Designing a minibinder for a prolyl 4-hydroxylase domain

The target is a prolyl 4-hydroxylase alpha subunit domain-containing protein from Actinomycetes.

Target sequence: MTAATTSLSPSWARREAHHEPYRWLATEPGDLFAPGVAEELAACFPEDGYVRLDTSDRESGKRYRNRSRAVDSSPQDGDDAGLPEPWRRLVDELRTGDYRTQVARVLGQEPASGLEIRLVRHGGGDWLGPHTDRADKLFSHIVYFNPGWRAEWGGCLEILPGEHDPAVARVVPCLGASALLCQAPNSWHQVTAVAPGAERERRSLLVHGLR

Starting binder, our first reference: MDDDNDQVSFYIEGKDPMIGVIRRNPRTGKVIISLYDDYGDPVGRSLVLDDDEFADFAQAAAALVR

The predicted pose of the binder on its target:
Amino acid sequence: MTAATTSLSPSWARREAHHEPYRWLATEPGDLFAPGVAEELAACFPEDGYVRLDTSDRESGKRYRNRSRAVDSSPQDGDDAGLPEPWRRLVDELRTGDYRTQVARVLGQEPASGLEIRLVRHGGGDWLGPHTDRADKLFSHIVYFNPGWRAEWGGCLEILPGEHDPAVARVVPCLGASALLCQAPNSWHQVTAVAPGAERERRSLLVHGLR
Amino acid sequence: MDDDNDQVSFYIEGKDPMIGVIRRNPRTGKVIISLYDDYGDPVGRSLVLDDDEFADFAQAAAALVR
Repeated sequence: MTAATTSLSPSWARREAHHEPYRWLATEPGDLFAPGVAEELAACFPEDGYVRLDTSDRESGKRYRNRSRAVDSSPQDGDDAGLPEPWRRLVDELRTGDYRTQVARVLGQEPASGLEIRLVRHGGGDWLGPHTDRADKLFSHIVYFNPGWRAEWGGCLEILPGEHDPAVARVVPCLGASALLCQAPNSWHQVTAVAPGAERERRSLLVHGLR
Repeated sequence: MDDDNDQVSFYIEGKDPMIGVIRRNPRTGKVIISLYDDYGDPVGRSLVLDDDEFADFAQAAAALVR
């Protein structure tokens, strides 16, 4: 047995998911990571390799504006810059450890066959409109790295019973908090706009489990 | 360097709509040409081009413009 400290705390997976309007769970800042890990990850959150995506002019389809970096793709920016060590360690743990089994237990589903992992930044005025995830996903796990995030800055994940319904829950993207959503035909959710006056951007890790 | 200032995007409409992105990596100076699906997921591999290769690409593409 190694003495190496793991990034994830085993206790987060003992929480029970909500069953309405679909299966989901929010974790508190101290739940997901071992002590000190969320702060370490936030301090070295990757700042390069993002692409800006903006679908606000589209008539239909998913509406959003963000900056996105795929973690598991080939080097797309033409250098061999990998992730900072704490991030590389987390990504390796997500792929090779008990994470997929832990998610399966929480959501009452079979373990995902694989993961797609992205880092996402929302600056002032960025948002993610109401949507459900693509049907080939089993789950989405959104993990937050925003020390000192103020609620009036927006950027909150909202759980929606339907595309046009008022939210039934909000998750403020505080450092170390997370939201785990089971993909379903009705798994509507959105991210509210980050206020133009927000003093920092909203930073998250997005893990999709594949069917 | 702010990578947001060195990017252009375009839509590819159709039954499988995509976002095409051409951007310059501020660390390496290379040009990256990528596709993303409607959900923002990468599609296929990116092209990674130095300045001469990108100039050749642009010239070849321009030769087919009607």

All structures and binding effects here are computational predictions, not laboratory measurements.

Does our first trial, p.Ile32Met with p.Asp38Glu, clear the bar set by the reference? Yes, it is predicted to match it, though the reference stays. The binder's Ile32, in strand 3, only grazes the target, and methionine finds no lasting contact. In a loop, the longer Glu38 keeps the backbone hydrogen bond to target Tyr64 but loses the salt bridge to Arg58, at no apparent net cost.

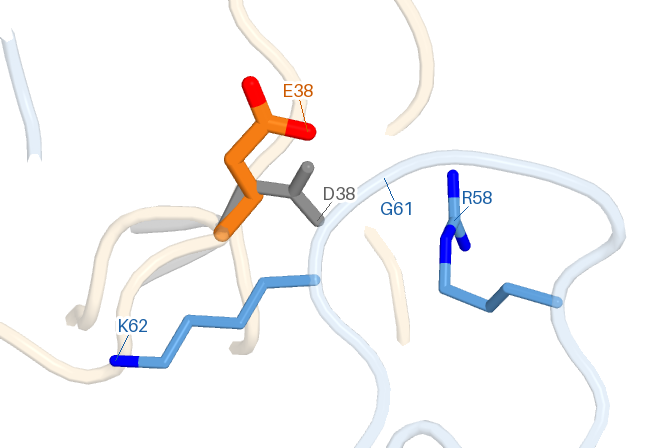
The p.Asp38Glu mutation near target Arg58, Gly61 and Lys62, with the old side chain gray, the new one orange and target residues blue. In every panel, a dashed line is a polar contact in that particular model; the text follows the consensus of the predictions, so the two can differ.

Are p.Val8Ser, p.Tyr11Phe and p.Tyr39Ser predicted to strengthen or weaken binding? They strengthen it in the model, giving a new reference. Binder position 8, in strand 1, has no stable contact either way. Nearby, Phe11 gives up tyrosine's hydrogen bond to the backbone of target Asp54 but packs along Asp54, Thr55, Asp57 and Arg58. The small loop residue Ser39 trades packing on target Lys62, Asp133 and Arg134 for a backbone hydrogen bond to Arg118. We cannot separate the contributions.

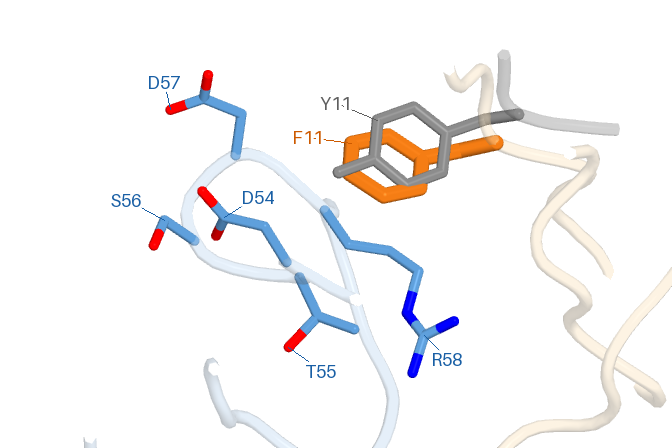
The p.Tyr11Phe mutation beside target residues Asp54 to Arg58.

What should we expect from p.Asp2Val, p.Tyr36Ala and p.Asp37Leu? Greatly diminished binding, with no reliable bound pose. The binder's Asp2, near its N-terminus, makes only glancing contacts. But alanine removes the strand 3 ring that rests on target Val51 and Leu53, and leucine cannot replace the loop salt bridge from Asp37 to target Arg134. Either loss could matter.

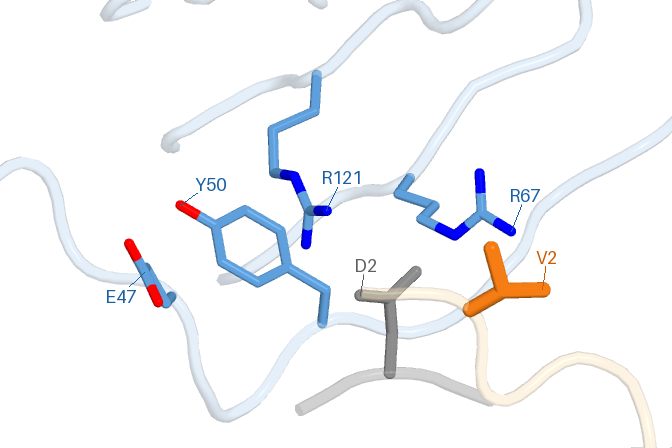
The p.Asp2Val mutation, overlaid on the reference pose, near target Glu47, Tyr50, Arg67 and Arg121.

Does a variant with p.Phe11His and p.Val21Phe measure up to the reference? No, it is predicted to fall far short, and its placement is uncertain. Histidine is smaller and more polar than the Phe11 ring lying along target Asp54 to Arg58. The binder's Val21, in strand 2, just brushes target Leu53, yet a phenyl ring there may be too bulky.

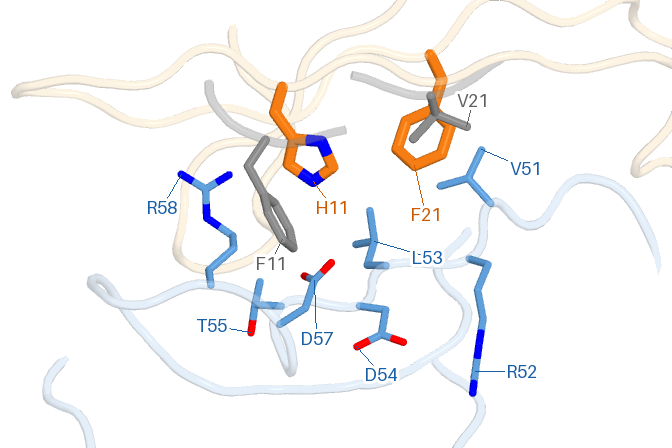
The p.Phe11His and p.Val21Phe mutations near target Val51, Leu53, Asp54 and Arg58.

Will p.Met1Tyr, p.Asp38Glu and p.Asp41Gln strengthen or weaken binding? Neither: predicted binding stays about the same, and we keep the reference. Tyr1 finds no firm contact. Glu38 again loses target Arg58, which now pairs with binder Glu13. In the loop, Gln41 replaces salt bridges to target Arg118 and Lys137 with a hydrogen bond to Arg118, but also removes a negative charge beside Glu116. These effects may cancel.

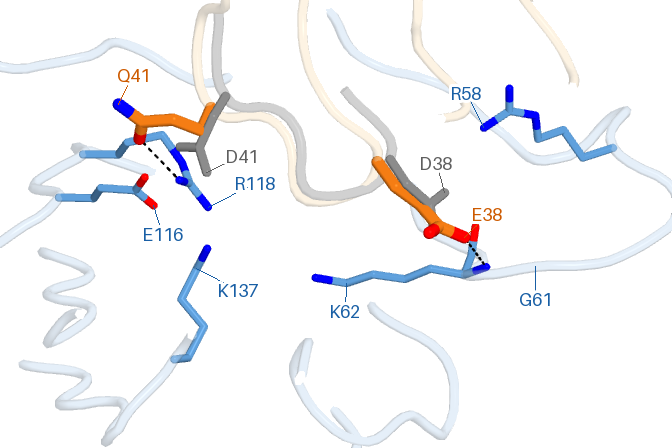
The p.Asp38Glu and p.Asp41Gln mutations near target Arg58, Lys62, Glu116, Arg118 and Lys137.

What is the expected effect of p.Asp2Glu, p.Phe11Ile and p.Gly40Ile? Binding should drop sharply, and no convincing complex emerges. Glu2 preserves the charge, but Ile11 lacks the flat ring that lies against the target. The binder's Gly40 hydrogen-bonds through its backbone to target Arg118, and a bulky branched side chain could crowd or distort that loop.

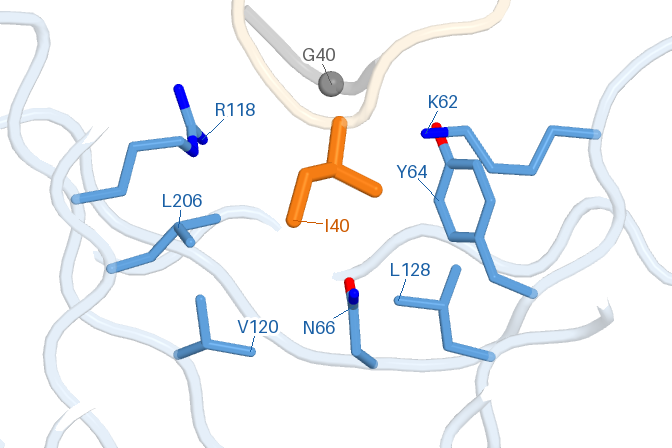
The p.Gly40Ile mutation near target Tyr64, Asn66, Arg118 and Leu128.

Can p.Asp2Ala, p.Gln7Arg and p.Arg23Met together equal the reference? No, the prediction is far worse, without a dependable pose. The binder's Gln7, in strand 1, packs against target Arg52 and hydrogen-bonds to its backbone, so arginine there would bring like charges together. Arg23, in strand 2, rests on target Val51, and Asp2 lies near target arginines. Repulsion is plausible, but no mutation is isolated.

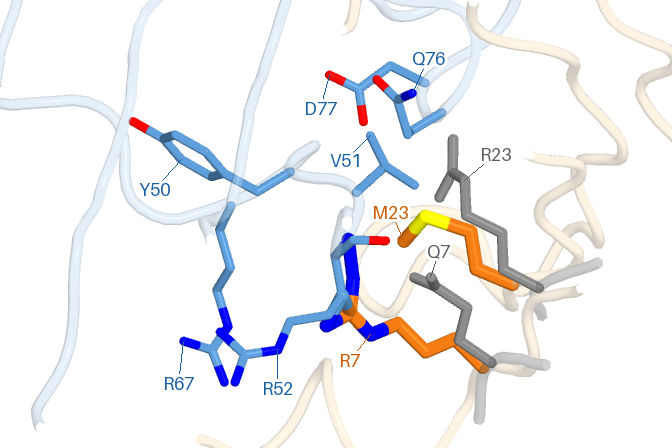
The p.Gln7Arg and p.Arg23Met mutations near target Val51, Arg52, Arg67 and Asp77.

Which way do p.Phe11Tyr and p.Arg27Phe move predicted binding? They strengthen it, and this variant becomes the reference. Tyr11 restores the hydrogen bond to the backbone of target Asp54. In a binder loop, Phe27 exchanges salt bridges with target Asp79 and Asp80 for packing on Asp48, Gly49 and Arg69. A ring can lie flat against glycine and arginine, which may repay the lost charge pairs. Binder Glu13 and Pro17 also gain contact with target Ser60.

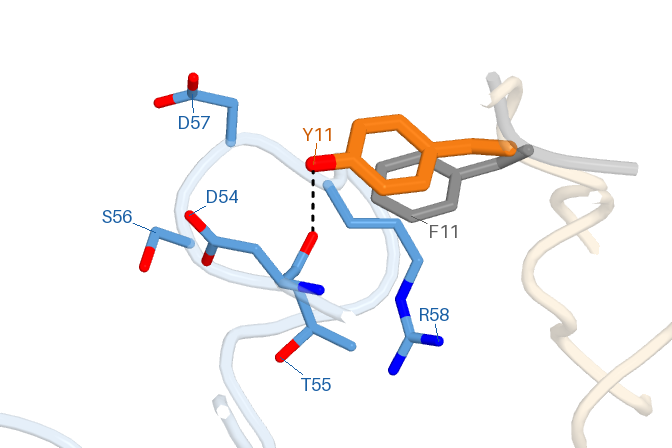
The p.Phe11Tyr mutation beside target residues Asp54 to Arg58.

What would you expect of p.Asp4Trp, p.Ile19Met and p.Ser39Trp? They are expected to diminish binding greatly. In the N-terminal loop, Trp4 packs on the target but forfeits salt bridges to Arg52 and Arg67. In strand 2, Met19 keeps target Leu53 and Asp54 but loses Thr55 and Tyr64. Trp39 reaches beyond target His131 to Lys62, Thr132 and Arg134, yet this extra packing apparently cannot offset the losses.

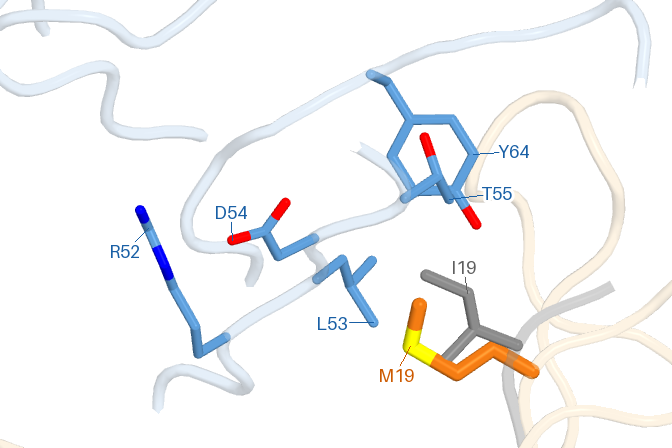
The p.Ile19Met mutation near target Leu53, Asp54, Thr55 and Tyr64.

Does the p.Gln7Tyr and p.Phe27Met variant clear the bar? No, it is predicted to miss by a wide margin, with no trustworthy pose. Tyrosine removes the binder amide suited to the backbone of target Arg52, while flexible methionine replaces the ring on target Gly49 and Arg69. Either could be responsible.

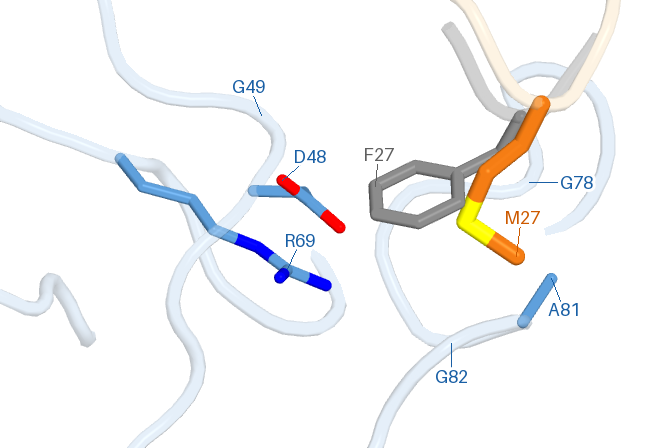
The p.Phe27Met mutation, overlaid on the reference pose, near target Asp48, Gly49 and Arg69.

Do p.Met1Gln, p.Ile19Val and p.Tyr36Asn strengthen or weaken binding? They are predicted to weaken it severely, leaving the pose unresolved. The binder's Met1 has no lasting contact to lose. Ile19 and Tyr36, however, both cover target Leu53, so shrinking both and making one a polar amide probably leaves that hydrophobic patch poorly buried.

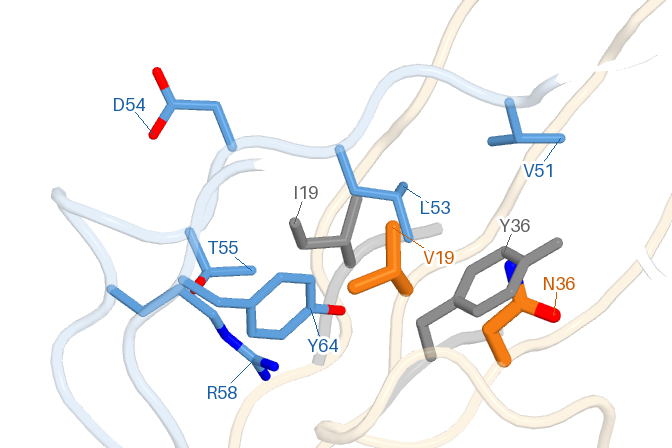
The p.Ile19Val and p.Tyr36Asn mutations near target Val51, Leu53 and Tyr64.

And the expected effect of p.Tyr11Glu, p.Arg23Met and p.Ser39Leu? A large loss of binding, without a credible pose. Glu11 replaces a ring with a negative charge near target Asp54 and Asp57, a likely source of repulsion. The other mutations alter side chains resting on target Val51 and His131, respectively, and may contribute.

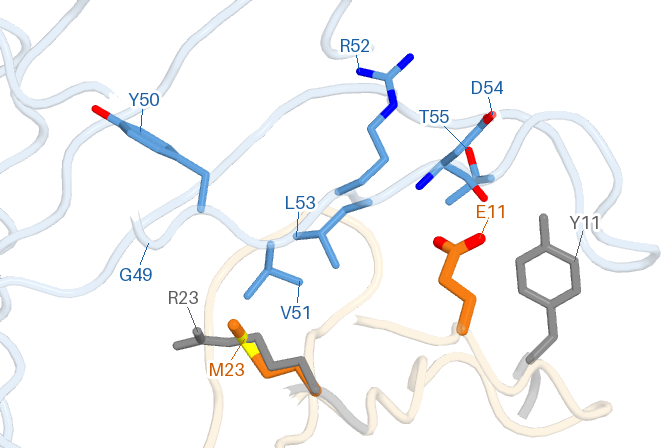
The p.Tyr11Glu and p.Arg23Met mutations, overlaid on the reference pose, near target Val51, Leu53 and Asp54.

Is a binder with p.Glu13Ala, p.Arg23Ala and p.Phe27Leu at least as good as the reference? No, it is predicted to be much weaker. In the loop after strand 1, Ala13 loses glutamate's hydrogen bonds to target Glu59 and Ser60. Ala23 scarcely reaches target Val51, and Leu27 keeps Asp48 but releases Gly49 and Arg69. Binder Tyr11 also loses its hydrogen bond, so the interface seems to loosen in several places.

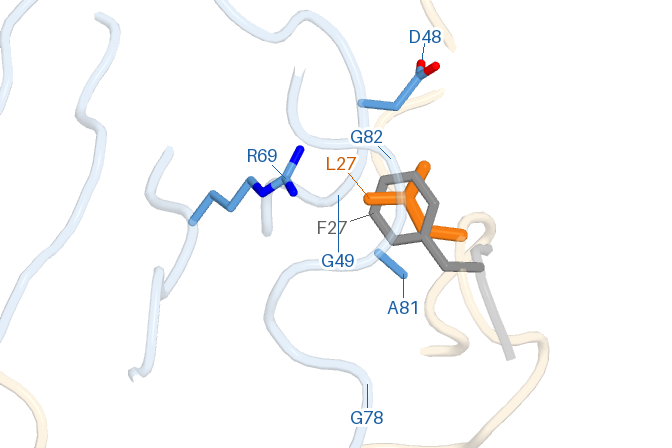
The p.Phe27Leu mutation near target Asp48, Gly49 and Arg69.

Are p.Tyr11Phe, p.Ile19Leu and p.Gly40Ser predicted to strengthen or weaken binding? The prediction is stronger binding, and the reference changes. Phe11 drops the hydrogen bond but still packs on target Thr55, Asp57 and Arg58. Leu19 releases Asp54 and Thr55 while keeping Leu53 and Tyr64. Ser40 retains the backbone bond to target Arg118 and adds packing on Tyr64, suggesting room for a small side chain. Swaps in both directions at position 11 have accompanied gains, so we cannot say which ring is preferable.

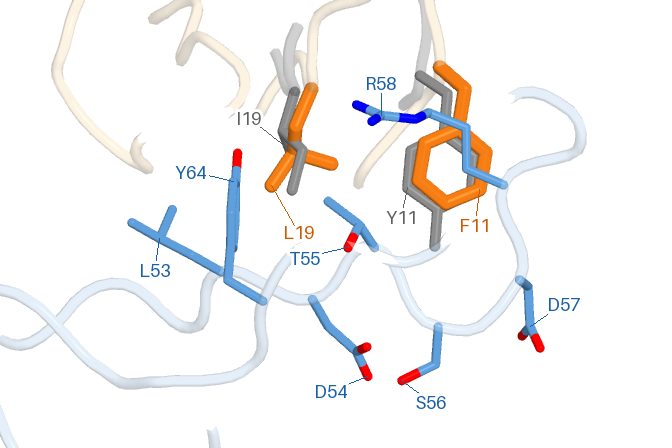
The p.Tyr11Phe and p.Ile19Leu mutations near target Leu53, Thr55, Asp57, Arg58 and Tyr64.

What effect do we expect from p.Phe27Ile and p.Tyr36Gln? Strongly diminished binding, with no well-defined pose. The binder loses one ring from target Asp48, Gly49, Arg69 and Ala81, and another from Leu53. Branched isoleucine and polar glutamine probably cannot reproduce that flat packing.

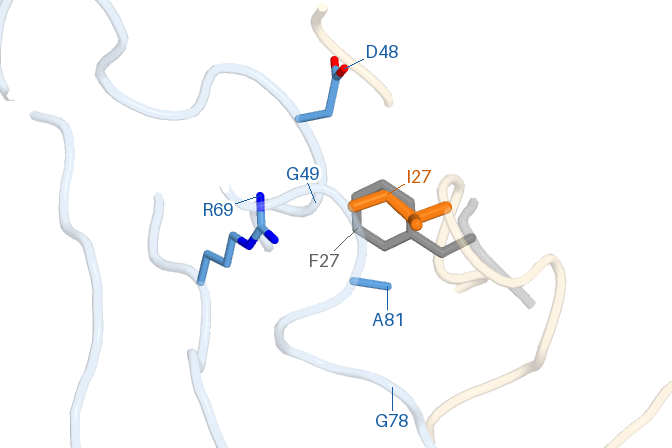
The p.Phe27Ile mutation near target Asp48, Gly49, Arg69 and Ala81.

The best design overall carries p.Val8Ser, p.Tyr11Phe, p.Ile19Leu, p.Arg27Phe, p.Tyr39Ser and p.Gly40Ser. It is predicted to bind far better than the start, through a confidently modelled interface.

Its sequence: MDDDNDQSSFFIEGKDPMLGVIRRNPFTGKVIISLYDDSSDPVGRSLVLDDDEFADFAQAAAALVR

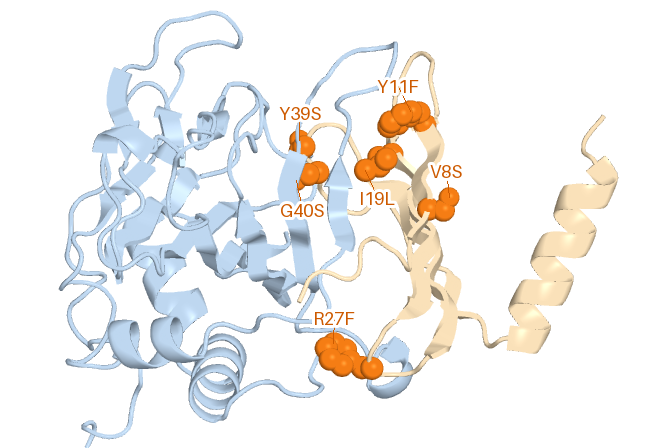
The final complex, with the target pale blue, the binder pale orange and side chains that differ from the start as orange spheres.

So what does this target want? Remembering that every mutation came with others, the predictions favor three aromatic binder residues: Phe or Tyr at 11 against target Thr55 to Arg58, Phe27 on Gly49 and Arg69, and Tyr36 on Leu53. They favor Leu or Ile at 19 on target Leu53 and Tyr64, with binder Val21 and Arg23 covering Val51.

Around this packing, they favor binder Gln7 against target Arg52, Glu13 at Ser60, and small residues at 39 and 40. Binder aspartates at 2, 4 and 37 pair with target Arg121, Arg67 and Arg134, while positions 38 and 41 tolerate conservative changes. The predictions argue against removing the three rings, substituting Gln7, placing negative charge at 11, and adding bulky side chains at 4, 21, 39 or 40.